Researcher: The target is a DUF4180 domain-containing protein from Rhizobiaceae: MTNTMEIAGTNVLVLAVDGPPIATEADGNDVISEAFSTEAQLIAIPVERLGPDFLRLETRLAGTVFQKFVNYHLRCAIVGDIAPLLENSKALTDFVRETNKGRSIWFLASLDDLRAKLTRMSA

The starting nanobody, numbered sequentially along its chain, is: QVKLQQSGGGLVQPGGSLRLSCAASESFSRNTLMGWYRQAPGNQRELVATIRLSGFARYADSVKGRFTISRDNAKNTVYLQMNNLEPGDTAVYYCNLIVFKKGQDAKEYWGQGTQVTVSS

Folding the sequences together gives this model.
Amino acid sequence: MTNTMEIAGTNVLVLAVDGPPIATEADGNDVISEAFSTEAQLIAIPVERLGPDFLRLETRLAGTVFQKFVNYHLRCAIVGDIAPLLENSKALTDFVRETNKGRSIWFLASLDDLRAKLTRMSA
Amino acid sequence: QVKLQQSGGGLVQPGGSLRLSCAASESFSRNTLMGWYRQAPGNQRELVATIRLSGFARYADSVKGRFTISRDNAKNTVYLQMNNLEPGDTAVYYCNLIVFKKGQDAKEYWGQGTQVTVSS
């Protein structure tokens, strides 16, 4: 079940764990549309909602979708355990590390981690 | 089809103020983002400010504290109040509207542009 909630002063669209995979650019557009209709400033996407190709860097899907979020001034947190994926890809490990240094897109273990991050940034 | 009509702009001395207006031909909805961009000669177009229907606004660092974006929903109009203008603010200013719709790529609309010149 998809729901909006306030986390550390930010209105967050939290996608449900169960639901159709985010597998195409059009799926990304749907998420963006929902974020604006709900007045969300940030989108929390459970790892379970990612289609099997989303984090395969050769598809450019993640980069394309994340760039749209940035272009439309939305932040995004991918929430959950991605360690198995990182063990099999140095490129993805580097991508996640560099992405996490920014202020817009993060890979985080939990919504509690998101709250902590947003609290530190809300100065 | 949405049309954006800009007004305002002109020549002003450093330290001066101007107010830009951008009127949309249709009513706004929550599925929209409106804003101002600017482009100086020889430069890329850059973000100045955005505002949602709710009033949530964002600003480029270079204009924070000096520029204020606002909206009048009854007139379908967004404003940019520019205070303490500097020569570096000289540019053509463009109003931008982005409309988001489920299942579709976002649609972008641009105003015709208005010149702002800050010169002593």

Modeller: Every structure and binding effect here, however plausible, is computed rather than measured.

Researcher: What happens in the first step, with S54G in the binder's CDR2?

Modeller: It is inferior to the starting design by the score. S54 hydrogen-bonds to the target's E39, whereas the glycine variant has no reliable predicted pose. Glycine removes the side chain and loosens the backbone, and either could matter.

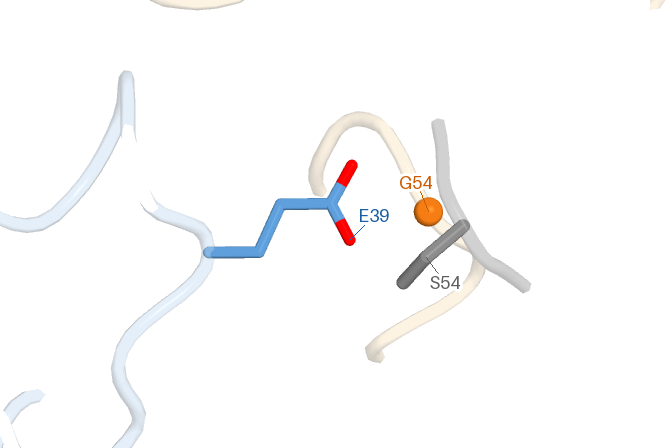
S54G is shown beside the target's E39, with the old side chain gray, the new one orange and target residues blue. Dashes in these pictures mark polar contacts in a single prediction; the text goes by what most predictions agree on, which may be fewer bonds.

Researcher: And R52I, in the same loop?

Modeller: By the score, that is inferior too. R52 rests against the target's F36 and hydrogen-bonds to the backbone of A40. With isoleucine the placement becomes uncertain, perhaps because a short hydrocarbon side chain cannot supply that bond.

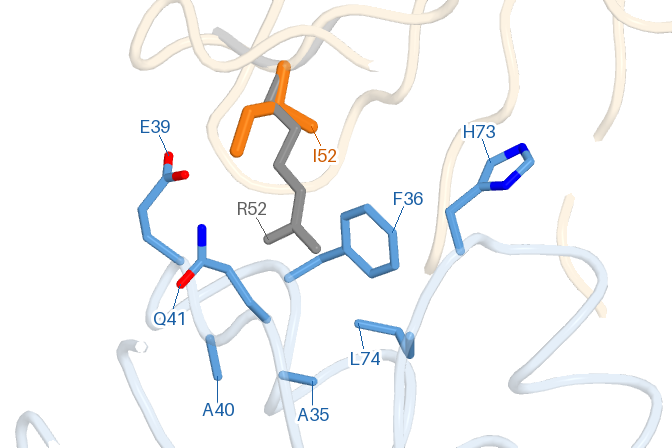
R52I, laid onto the earlier design's pose, is shown near the target's A35, F36, E39 and A40.

Researcher: How about R30K and T32R in CDR1, with G103A in CDR3?

Modeller: The score is about level, so the baseline stays. K30 keeps the contact with the target's S37 but loses arginine's packing and salt bridge with E39. T32 only grazes the target's F36, and R32 finds no consistent partner. A103 retains the backbone hydrogen bond to the target's D30 and adds one to N29. Gains and losses may cancel, but they cannot be separated here.

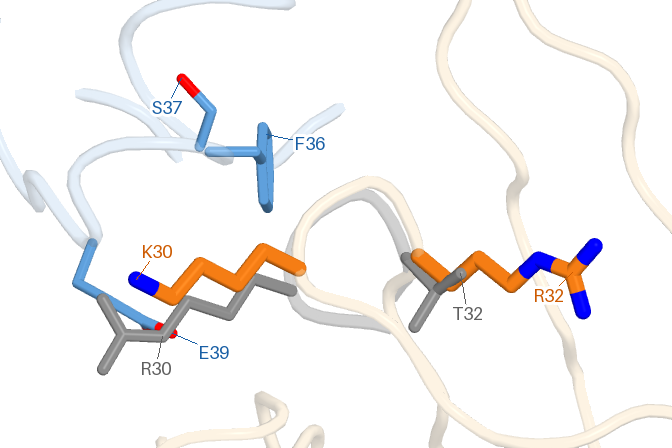
R30K and T32R are shown with the target's F36, S37 and E39.

Researcher: What does D105I do in CDR3?

Modeller: It is far inferior by the score. D105 hydrogen-bonds to the target's N29, which an isoleucine side chain cannot do, and no dependable pose emerges. This spot probably needs a polar partner.

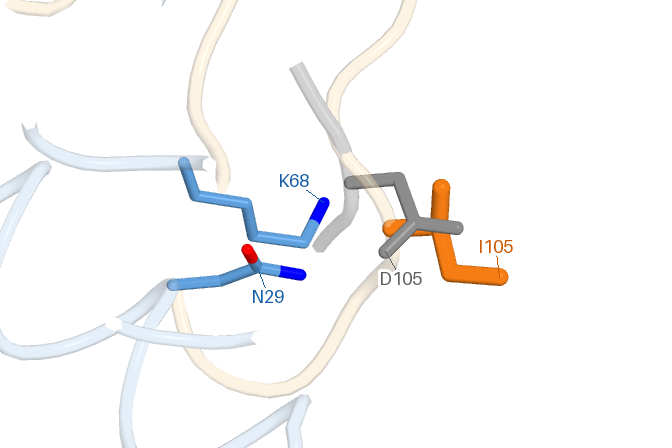
D105I is shown with the target's N29 and K68.

Researcher: What about F100S, also in CDR3?

Modeller: The score is essentially unchanged, and the baseline holds. F100 lies against the target's I32, F36 and Y72, while serine reaches only F36. Other contacts shift: the binder's L33, R52 and I98 pick up the target's H73, E39 and F36, respectively. Meanwhile N31 loses its bond to the target's S37 backbone, and R52 and R58 stop packing against F36 and H73. This rearrangement may offset the missing ring.

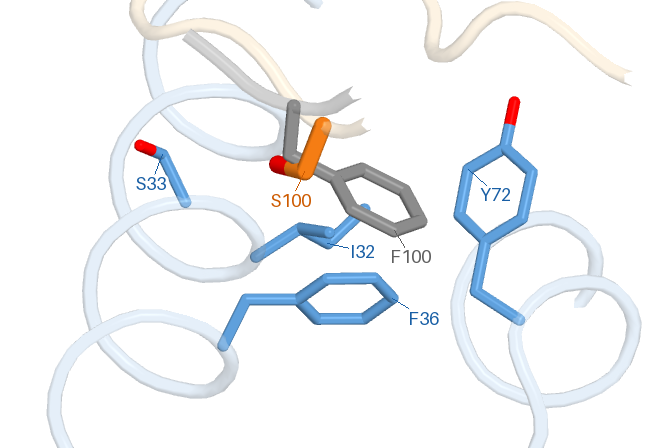
F100S is shown with the target's I32, S33, F36 and Y72.

Researcher: How does R58N fare in CDR2?

Modeller: It is superior by the score and becomes the baseline. R58 both touches and hydrogen-bonds to the target's H73, while asparagine keeps only the packing. A lost bond doesn't explain a gain, though a shorter, neutral side chain may sit more easily there.

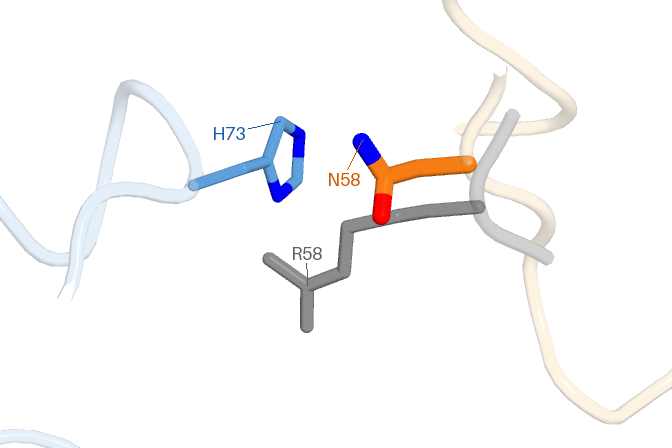
R58N is shown beside the target's H73.

Researcher: On that baseline, what about K102Y in CDR3?

Modeller: The score rates it inferior. Lysine only brushes the target's D30 and S33 in this baseline, while tyrosine packs against both and against E34. Despite the added contact, losing a positive charge near two acidic residues may be the larger effect.

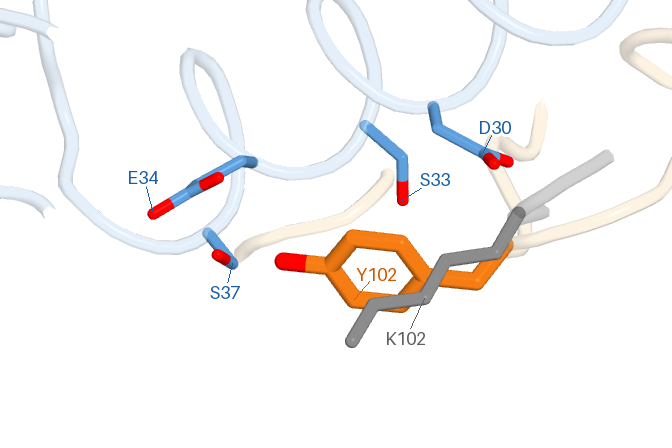
K102Y is shown with the target's D30, S33, E34 and S37.

Researcher: And S54N in CDR2?

Modeller: That is superior by the score, and it joins R58N in the baseline. Serine's hydrogen bond to the target's E39 gives way to a faint contact, so that bond is evidently dispensable. Elsewhere, the binder's L33 gains packing with the target's Y72, T50 a hydrogen bond to H73, and R52 one to the A35 backbone. Asparagine may help by seating its neighbours better.

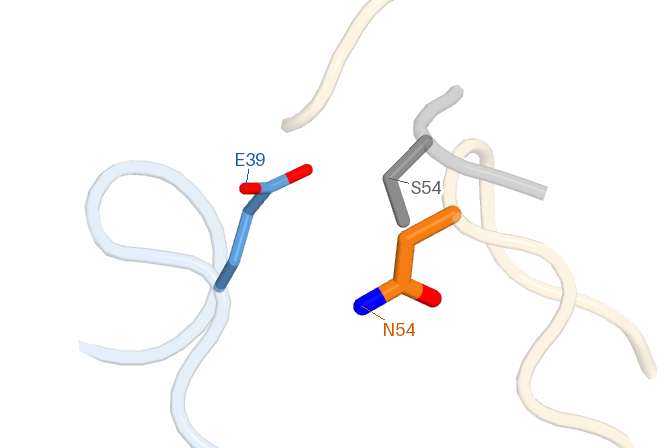
S54N is shown beside the target's E39.

Researcher: What comes of T32Y, F56V and K102T, one in each CDR?

Modeller: Together they are far inferior by the score. Position 32 still just skims the target's F36. V56 gives up phenylalanine's contact with the target's Q41, and T102 trades lysine's packing against D30 for a hydrogen bond to S33. The lost packing and charge may contribute, but no single mutation can be blamed.

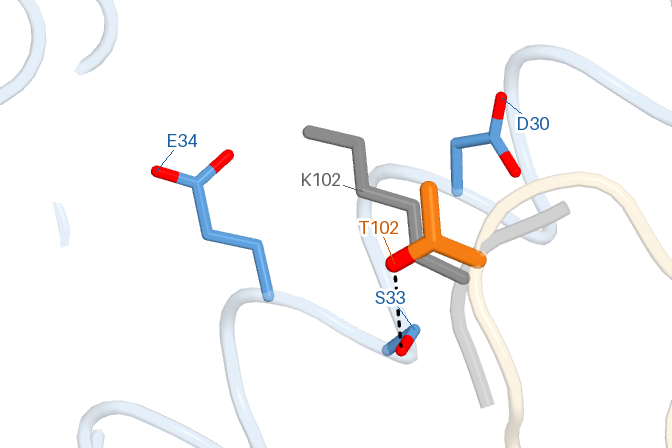
K102T is shown with the target's D30, S33 and E34.

Researcher: Take L33F, F56W and D105E, again spread across the CDRs.

Modeller: By the score this set is far inferior. In the baseline, L33 meets the target's F36 and Y72, F56 meets Q41, and D105 bonds to N29. The variant cannot be placed with confidence. Every replacement is larger, so crowding is possible, although where is unclear.

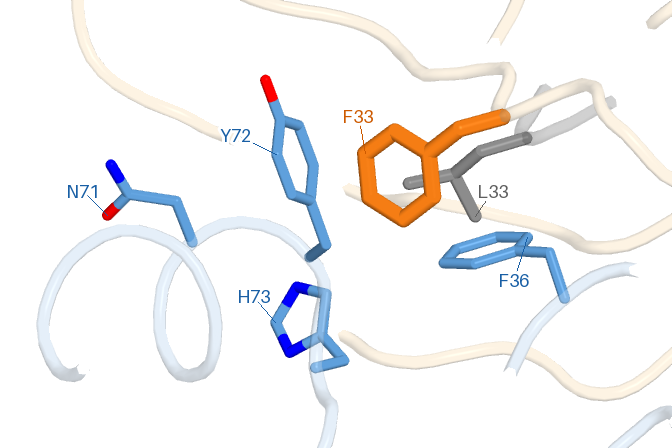
L33F is shown with the target's F36, N71, Y72 and H73.

Researcher: How do T50S and N54H in CDR2 combine with K102Y?

Modeller: They come out far inferior by the score, with no trustworthy pose. Beforehand, T50 packs and hydrogen-bonds with the target's H73, N54 lightly touches E39, and K102 rests against D30. K102Y is already unfavorable alone on an earlier baseline, but the shares of the lost methyl at 50 and the new ring at 54 are unknown.

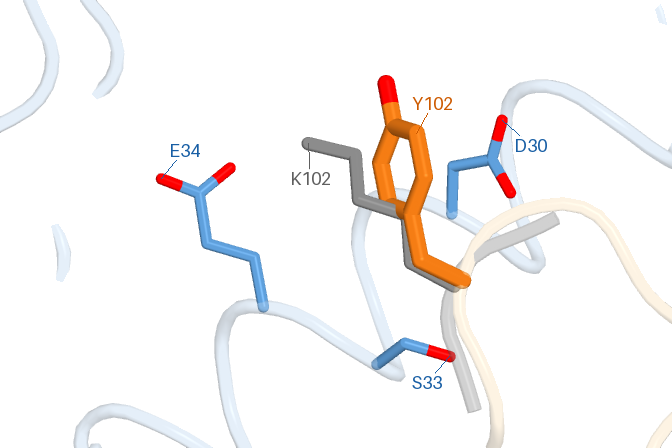
K102Y is shown with the target's D30, S33 and E34.

Researcher: What about F100V in CDR3?

Modeller: Valine is inferior by the score. It keeps the target's I32 and F36 but loses the ring's reach to S33 and Y72. The binder's R52 gains a bond to the F36 backbone, while N31 and T50 lose theirs to the target's S37 and H73. Since serine is tolerated on the starting design, size alone is no explanation; valine's branching or the changed baseline may matter.

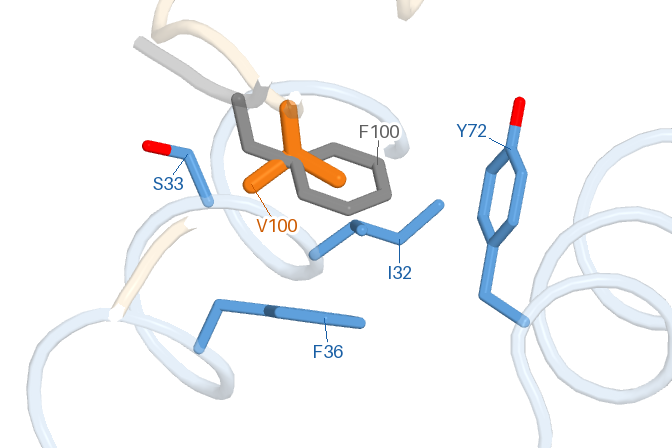
F100V is shown with the target's I32, S33, F36 and Y72.

Researcher: And F56N in CDR2?

Modeller: It roughly ties by the score, leaving the baseline in place. Phenylalanine packs against the target's Q41, which asparagine hardly reaches. That suggests the ring contributes little.

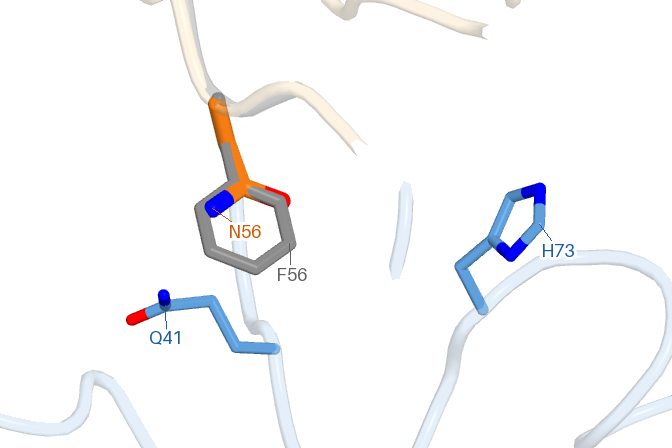
F56N is shown with the target's Q41 and H73.

Researcher: What does R52I do on the present baseline?

Modeller: Here it is far inferior by the score. R52 now hydrogen-bonds to the target's backbone at both A35 and A40 and lies against F36 and E39. Isoleucine again leaves the pose unresolved. Arginine's reach and hydrogen-bond donors seem well suited to backbone carbonyls near the end of this helix.

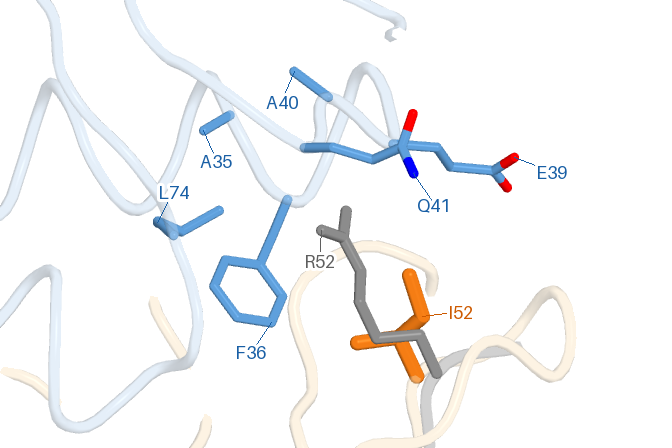
R52I is shown with the target's A35, F36, E39, A40, Q41 and L74.

Researcher: How about L33K in CDR1?

Modeller: The score makes it far inferior. Leucine sits against the target's aromatic F36 and Y72, and lysine yields no convincing pose. Burying a charge against that hydrophobic patch is probably costly.

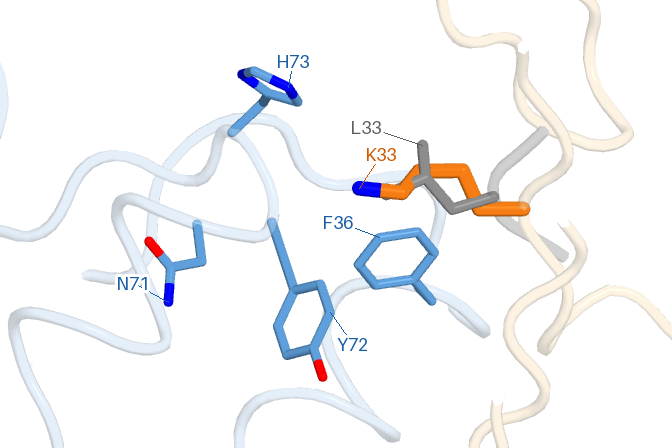
L33K is shown with the target's F36, N71, Y72 and H73.

Researcher: And G103S in CDR3?

Modeller: It is comparable by the score, so glycine stays. Serine preserves the backbone hydrogen bond to the target's D30 and adds another through its side chain, while the binder's F100 loses contact with the target's S33. A small side chain seems to fit without a net benefit.

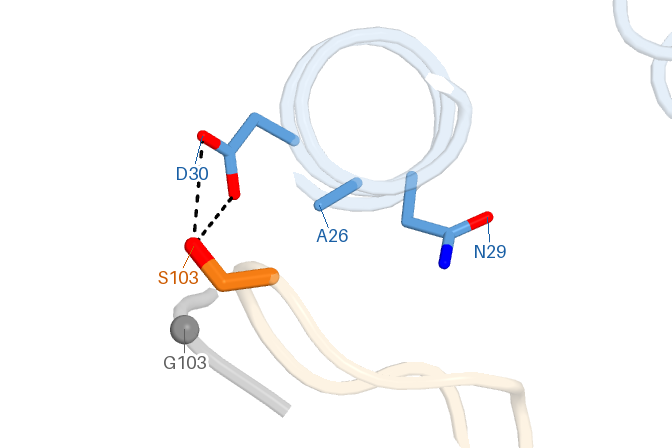
G103S is shown with the target's A26, N29 and D30.

Researcher: What happens with N31Y, N58H and D105Q, one per CDR?

Modeller: The combination is far inferior by the score. Y31 still touches the target's S37 but loses the bond to its backbone, H58 keeps the packing with H73, and Q105 swaps the bond to N29 for a glancing contact. The binder's R30 and K102 also lose packing with the target's E39 and D30. Those missing polar interactions plausibly matter, though their effects are entangled.

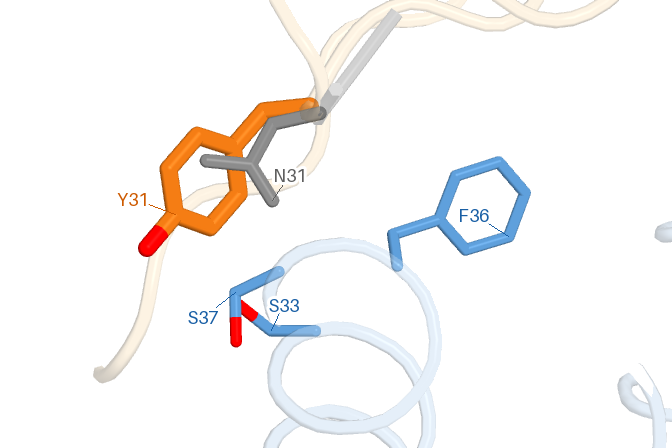
N31Y is shown with the target's S33, F36 and S37.

Researcher: What about F56I in CDR2 with K101R and K102R in CDR3?

Modeller: This set is superior by the score and becomes the baseline. I56 maintains contact with the target's Q41. K101 grazes the target's S33, and R101 grazes N29 as well. R102 only brushes the target's D30 and S33, where lysine packs against D30. Both positive charges are preserved, but these contacts don't explain the gain or single out a mutation.

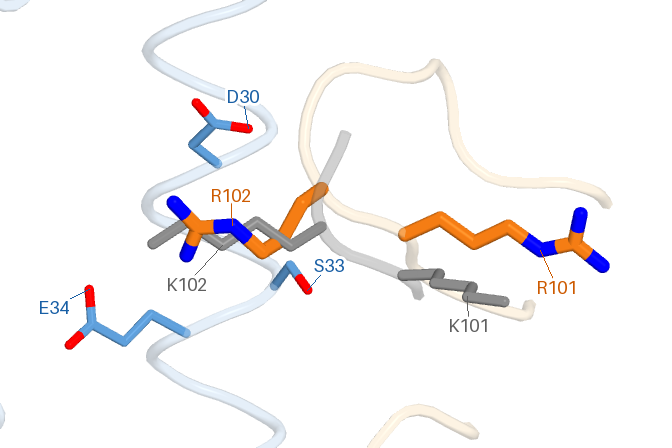
K101R and K102R are shown with the target's D30, S33 and E34.

Researcher: Which design is best overall?

Modeller: The one carrying S54N, F56I, R58N, K101R and K102R. It is far superior to the start by the score, and its predicted interface is confident: QVKLQQSGGGLVQPGGSLRLSCAASESFSRNTLMGWYRQAPGNQRELVATIRLNGIANYADSVKGRFTISRDNAKNTVYLQMNNLEPGDTAVYYCNLIVFRRGQDAKEYWGQGTQVTVSS

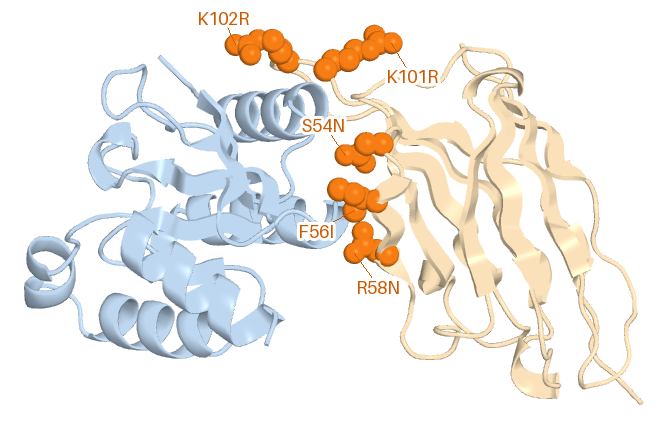
The whole final complex is shown with the target pale blue, the binder pale orange and side chains that differ from the start as orange spheres.

Researcher: So what does this target want from a binder?

Modeller: The predictions favor hydrophobic cover for the target's I32, F36 and Y72, supplied by the binder's L33, I98 and F100, with polar contacts around it. The binder's R52 reaches the target's backbone at A35 and A40. D105 bonds to the target's N29 and, in the final model, forms a salt bridge with K68, despite lying near the acidic E25. The binder's R30 and N31 engage the target's S33 and S37 region, while the backbone at 103 and 104 bonds to D30 and N29.

They also favor asparagine at binder positions 54 and 58, a small residue at 103 and, more tentatively, a positive charge at 102. T50 offers a hydrogen bond to the target's H73, and position 56 needs no ring. They disfavor isoleucine at 52 or 105, lysine at 33, glycine at 54, valine at 100 and tyrosine at 102. Extra contacts alone are no guarantee of better predicted binding.